Side-chain preferences of a minibinder against a DUF2019 domain-containing protein

The surface covered by the binder was a largely helical face of a DUF2019 domain-containing protein from Negativicutes. It comprised a mostly polar stretch near the N-terminus and a C-terminal stretch that mixed hydrophobic and charged side chains. The 81-residue minibinder lay across both, mainly through its helices 3 and 4.

Target sequence: MRALEQILEEFVEACLKQEDSLKRGDSKTGNKQYRIINDIRRDLKANPKYGIEKLIPFLEHSSANVRLNTAFCLIPLLPEQARNVLAIVAAGRGAVAFNAKMTLSEWEKGNLKFD

Starting binder sequence: SLPDEIVKISKEVVKERGASGEDSSLILEAVDKALKEDSAPEFISNNLSYAFGHLVKDKPELKSVVKDVYHEAYKLVKARL

Computed backbone of the complex, before any changes:
Amino acid sequence: MRALEQILEEFVEACLKQEDSLKRGDSKTGNKQYRIINDIRRDLKANPKYGIEKLIPFLEHSSANVRLNTAFCLIPLLPEQARNVLAIVAAGRGAVAFNAKMTLSEWEKGNLKFD
Amino acid sequence: SLPDEIVKISKEVVKERGASGEDSSLILEAVDKALKEDSAPEFISNNLSYAFGHLVKDKPELKSVVKDVYHEAYKLVKARL
């Protein structure tokens, strides 16, 4: 059984690797990390012992991409806080900021899927 | 196919928005790159984000047009999921 601490470390590591891949334009590496992030999100959501709320501390992580992915995961639980974090990330520059802009735009249009 | 539909709608959006020939080529090249990396529906929106984020960094004035392209592509992806 994988410990919660390990799951949380893997989440942050995947977000950091994804951010690095975005800077290099390496979509293959980025897609691998995106899959890992989504698998962890689904695992936490489905786990009777853990919940998605275990990601809440990462809303204030120093990495914009960690904050972005964390906010996305927490939209169903903490929509106001997630929106505020996404807006701050979206105010920046680069691929992470653009992704946050698109996420907010699609969220306002009712298009996001959280499964 | 979903990639073909995304290319088609991207062309329609850049034309409708009156993007220059150069700007249209840059945007459509970014779309093609994103689709060639991985065309599975669950990855397309994220791949477009990568490609468009790089493009907008270099040419911020394209942000509005690529946002519209992204939105139309996103709708097609959502329909497949």

All structures and effects described here were computed, and none was confirmed by experiment. Each candidate was compared with the parent sequence, meaning the best design at that point. Residues belong to the binder unless assigned to the target.

(1) The first candidate combined Y50E in helix 3 with V66I in helix 4. Y50 hydrogen-bonded to target Q18 and the backbone of target G30 and lay against target L22 and S27, while V66 touched target F98. Computed binding went down sharply, and no reliable complex was obtained. Glutamate probably could not replace the broad aromatic contact, although V66I may have contributed.

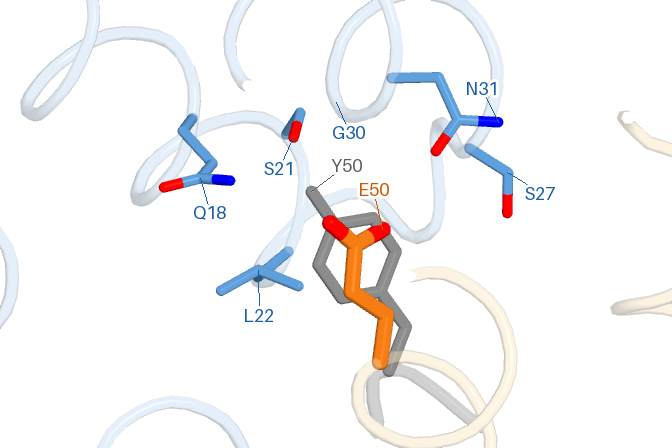
Y50E near target Q18, S21, L22, S27, G30 and N31, with the old side chain gray, the new one orange and target residues blue. Dashes in these pictures mark polar contacts in a single prediction; the text counts only contacts that most of the models share.

(2) H71M was paired with L81M. H71, in helix 4, hydrogen-bonded to target E106 and rested on target K109, whereas the terminal L81 only grazed target K113. The pair was predicted to be strongly deleterious, leaving the binder's placement uncertain. Loss of the histidine's hydrogen bond seemed the likelier cause.

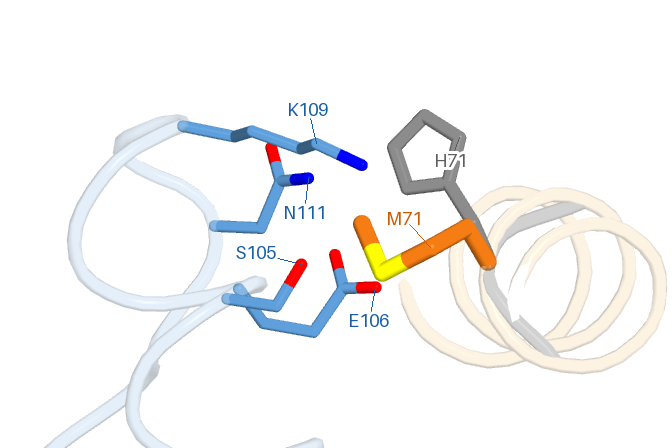
H71M, overlaid on the parent pose, with target S105, E106, K109 and N111.

(3) F43E and K78D introduced two acidic side chains. F43, in helix 3, lay against target N31, Y34 and R35, and K78, in helix 4, against target N111. This candidate was predicted to bind worse. Its contacts could not be assigned, but both substitutions removed nonpolar surface that had plausibly supported packing.

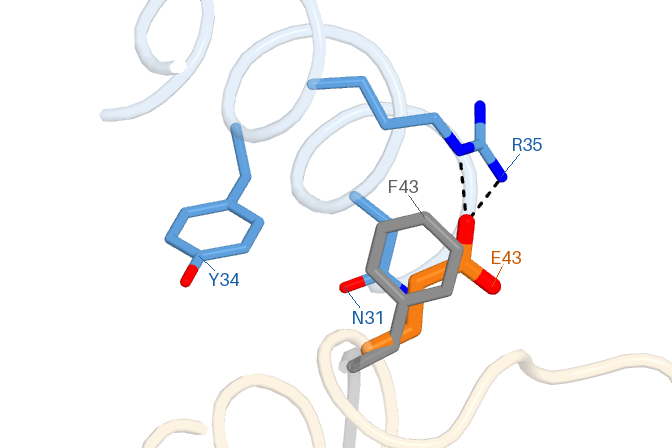
F43E with target N31, Y34 and R35.

(4) E42F altered a helix 3 residue at the fringe of target Y34 and R35. It was expected to reduce affinity, and gave no dependable binding geometry. A bulky, uncharged ring may have suited the neighboring arginine less well than a carboxylate did.

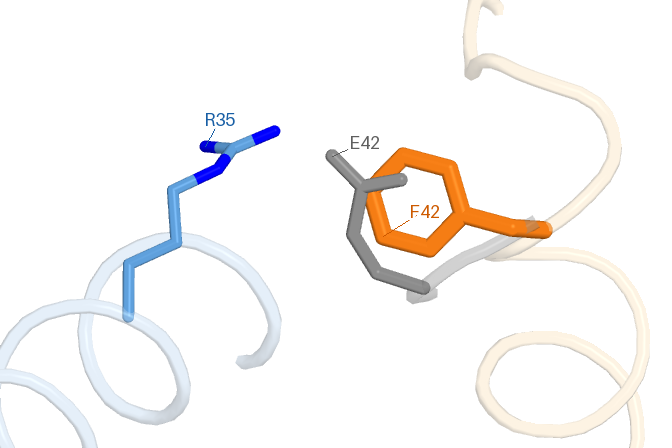
E42F beside target R35.

(5) K78Q replaced the lysine resting on target N111 with a neutral amide. Computed binding went up, and this candidate became the parent sequence. Q78 made only marginal contact with target N111 and K113, and Y50 lost some packing, so the contacts did not explain the gain. Removing a positive charge near target K113 may have helped, although K78D, alongside F43E, had also done so without net benefit.

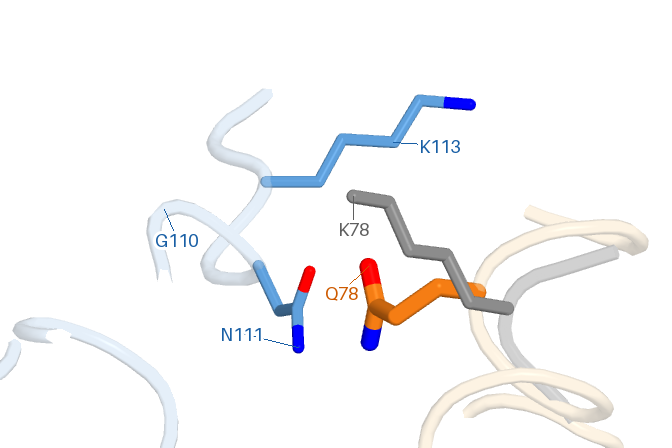
K78Q with target G110, N111 and K113.

(6) Y70M and H71K changed adjacent helix 4 residues. Y70 lay against target M102 and E106, while H71 hydrogen-bonded to target E106 and touched target K109. Together they were predicted to destabilize the complex greatly, and no clear arrangement emerged. Flexible chains apparently substituted poorly for the rings, even though lysine could in principle pair with the target's glutamate.

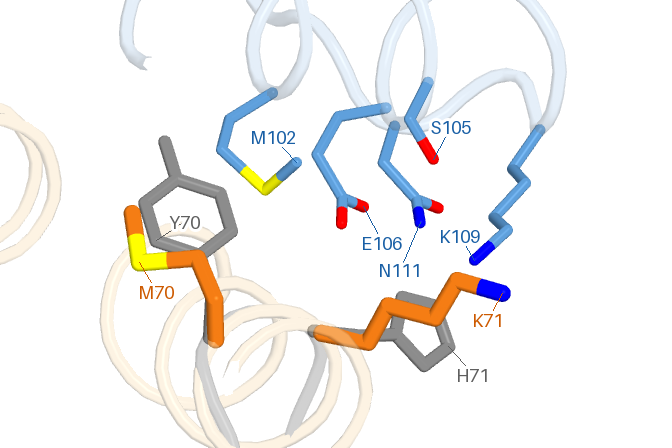
H71K and Y70M, overlaid on the parent pose, with target M102, S105, E106, K109 and N111.

(7) H71Y placed a larger ring where histidine had met target E106 and K109. The candidate was predicted to bind far worse and could not be positioned reliably. Aromaticity alone thus seemed insufficient, suggesting a need for histidine's compact size or hydrogen-bonding geometry.

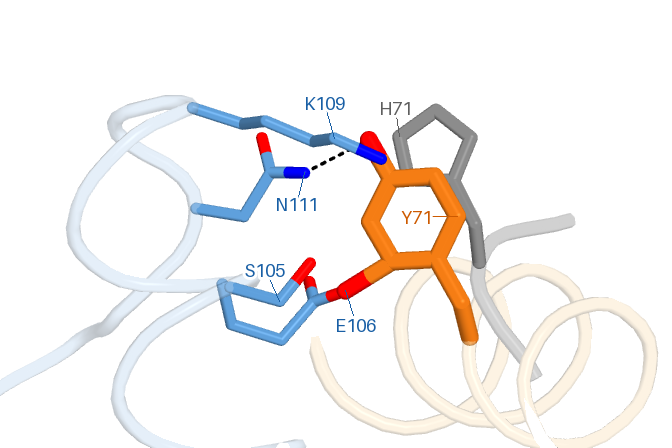
H71Y with target S105, E106, K109 and N111.

(8) Y70T shortened the side chain that covered target M102 and E106. Computed binding fell steeply, without a well-defined interface. The small, branched threonine probably could not reach across the surface that tyrosine had spanned.

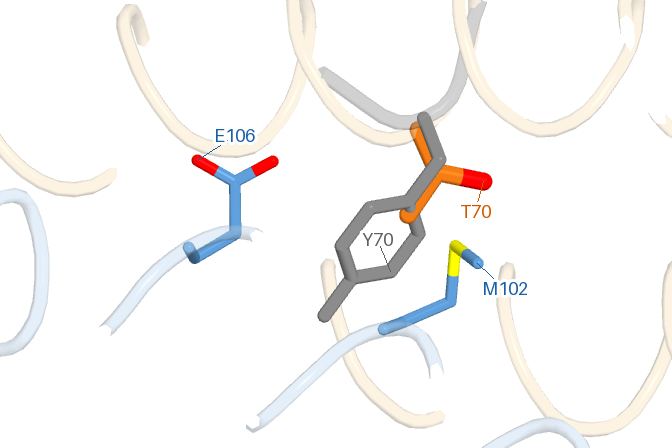
Y70T, overlaid on the parent pose, with target M102 and E106.

(9) E42M and S49I both lay in helix 3, where E42 brushed target Y34 and S49 contacted target N99. The combination was predicted to be beneficial and was carried forward. M42 rested on target R35, and I49 reached target F98, N99 and M102. E37, N46 and Y50 gained hydrogen bonds to target S27, N31 and S21, respectively, while N46 lost its packing against target Y34. Better coverage of the hydrophobic patch by isoleucine was a plausible explanation, but neither substitution was tested alone.

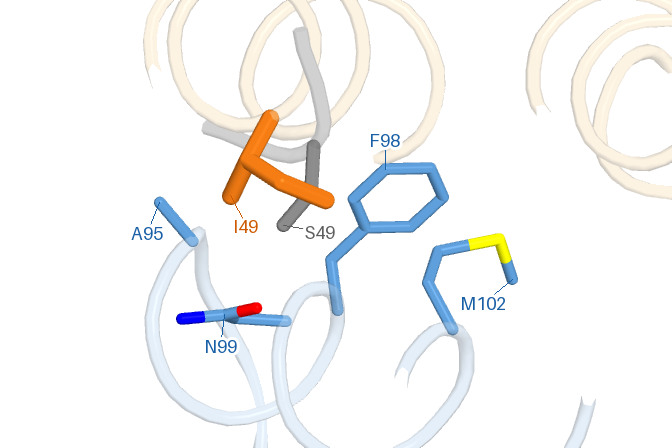
S49I with target A95, F98, N99 and M102.

(10) M42E restored glutamate where methionine lay on target R35, and G53S added a side chain to helix 3 where glycine scarcely reached target F98. The pair was expected to enhance affinity greatly and entered the parent sequence. E42 formed a salt bridge with target R35, and S53 fitted against target A95 and F98. Charge pairing, the filling of a small gap and replacement of a flexible helical glycine could each have contributed.

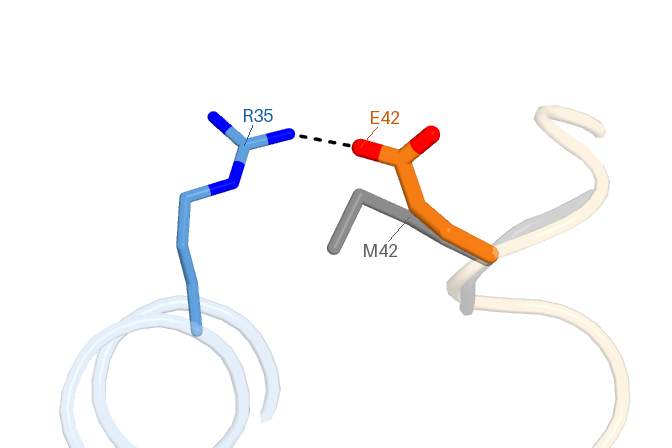
M42E beside target R35.

(11) F52R and S53E put charges into helix 3, where F52 contacted target F98 and S53 contacted target A95 and F98. They were predicted to be severely deleterious, and the new contacts remained unresolved. Burying either charge against this nonpolar patch would probably cost hydration with little compensation.

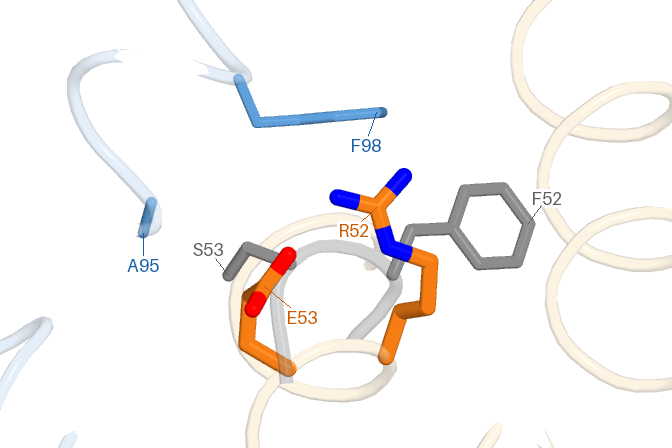
S53E and F52R with target A95 and F98.

(12) E37A truncated a helix 2 glutamate that hydrogen-bonded to target S27. The substitution was predicted to be neutral and was not retained. Alanine lost the bond and kept only a glancing contact, implying that this interaction added little, perhaps because water could replace it.

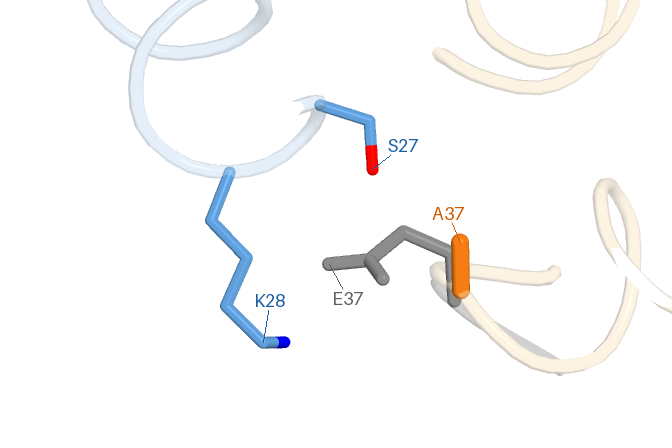
E37A with target S27 and K28.

(13) K67I exchanged a helix 4 lysine lying on target M102 for a branched hydrophobic residue. Computed binding went down. I67 still touched target M102, and K63 gained contact with target K101, but V66 lost contact with target F98. Branching may have disturbed the neighboring packing enough to outweigh the added hydrophobicity.

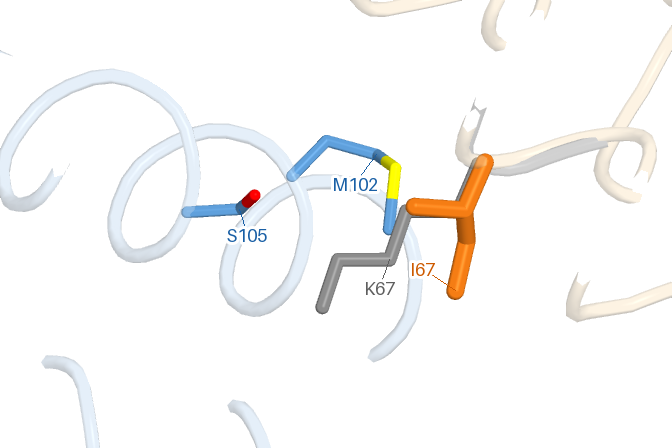
K67I with target M102 and S105.

(14) Y70W was combined with Q78E. Y70 covered target M102 and E106, while Q78 by now lay against target K113 and made a backbone hydrogen bond with it. The candidate was predicted to bind much worse. W70 retained only target M102, E78 hardly reached target K113, and the distant Y50 lost packing against target S21, G25 and D26. The larger ring may have shifted the binder, although its effect could not be separated from that of Q78E.

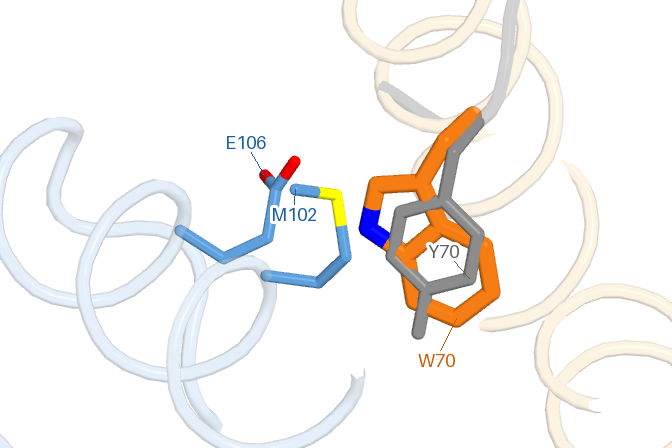
Y70W with target M102 and E106.

(15) K75R, in helix 4, and L81Q, at the terminus, changed residues that skimmed target N111 and K113, respectively. Computed binding was essentially unchanged, and the parent sequence was kept. Both new side chains remained equally peripheral, which probably explained the tolerance.

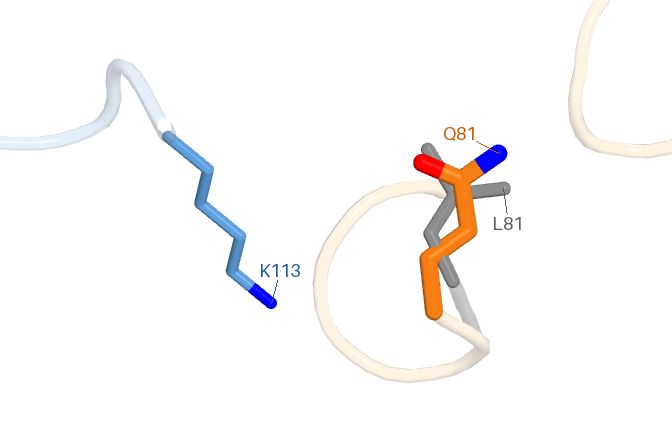
L81Q beside target K113.

(16) N46D and N47L replaced two helix 3 asparagines that each hydrogen-bonded to target N31. The pair was predicted to destabilize the complex markedly, and no trustworthy binding mode was found. Aspartate can accept but not ordinarily donate side-chain hydrogen bonds, and leucine can do neither, so this polar network was probably disrupted.

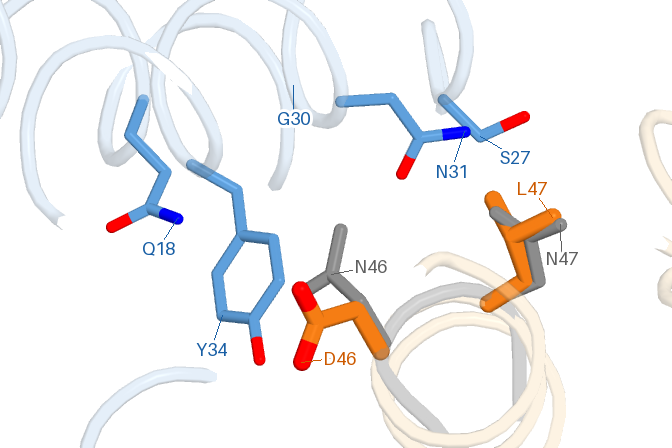
N46D and N47L, overlaid on the parent pose, with target Q18, S27, G30, N31 and Y34.

The best design overall was candidate 10, which was predicted to bind far better than the starting sequence. It carried S49I, G53S and K78Q, with position 42 returned to glutamate.

Final binder sequence: SLPDEIVKISKEVVKERGASGEDSSLILEAVDKALKEDSAPEFISNNLIYAFSHLVKDKPELKSVVKDVYHEAYKLVQARL

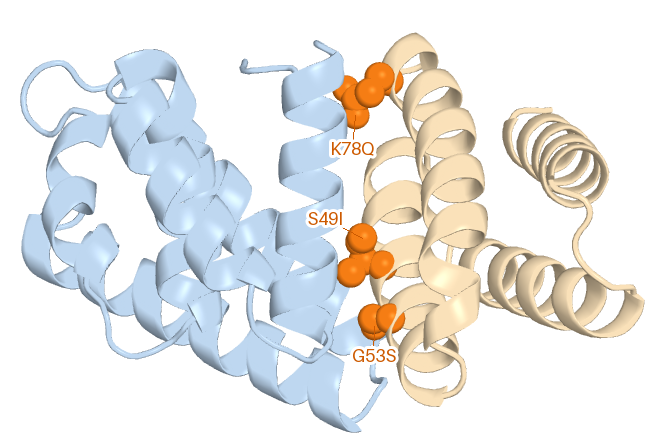
The final complex, with the target pale blue, the binder pale orange and side chains differing from the start as orange spheres.

Taken together, the predictions favored close, uncharged packing around target A95, F98 and M102, supplied by hydrophobic I49, F52, V56 and V66 and the small S53. Against the target's N-terminal stretch, they favored aromatic F43 and Y50, the amides of N46 and N47 beside target N31, and glutamate at position 42 beside target R35. Several of these preferences rested on paired substitutions, and that for V56 on contacts alone.

In helix 4, single substitutions supported tyrosine at position 70 across target M102 and E106, histidine at 71 bonded to target E106, lysine over isoleucine at 67, and glutamine over lysine at 78. Positions 37, 75 and 81 tolerated the changes tried. The predictions argued against placing charges next to target F98, trading interface aromatics for acids, putting a bulky ring at 42, disturbing the asparagine pair, or resizing the rings at 70 and 71.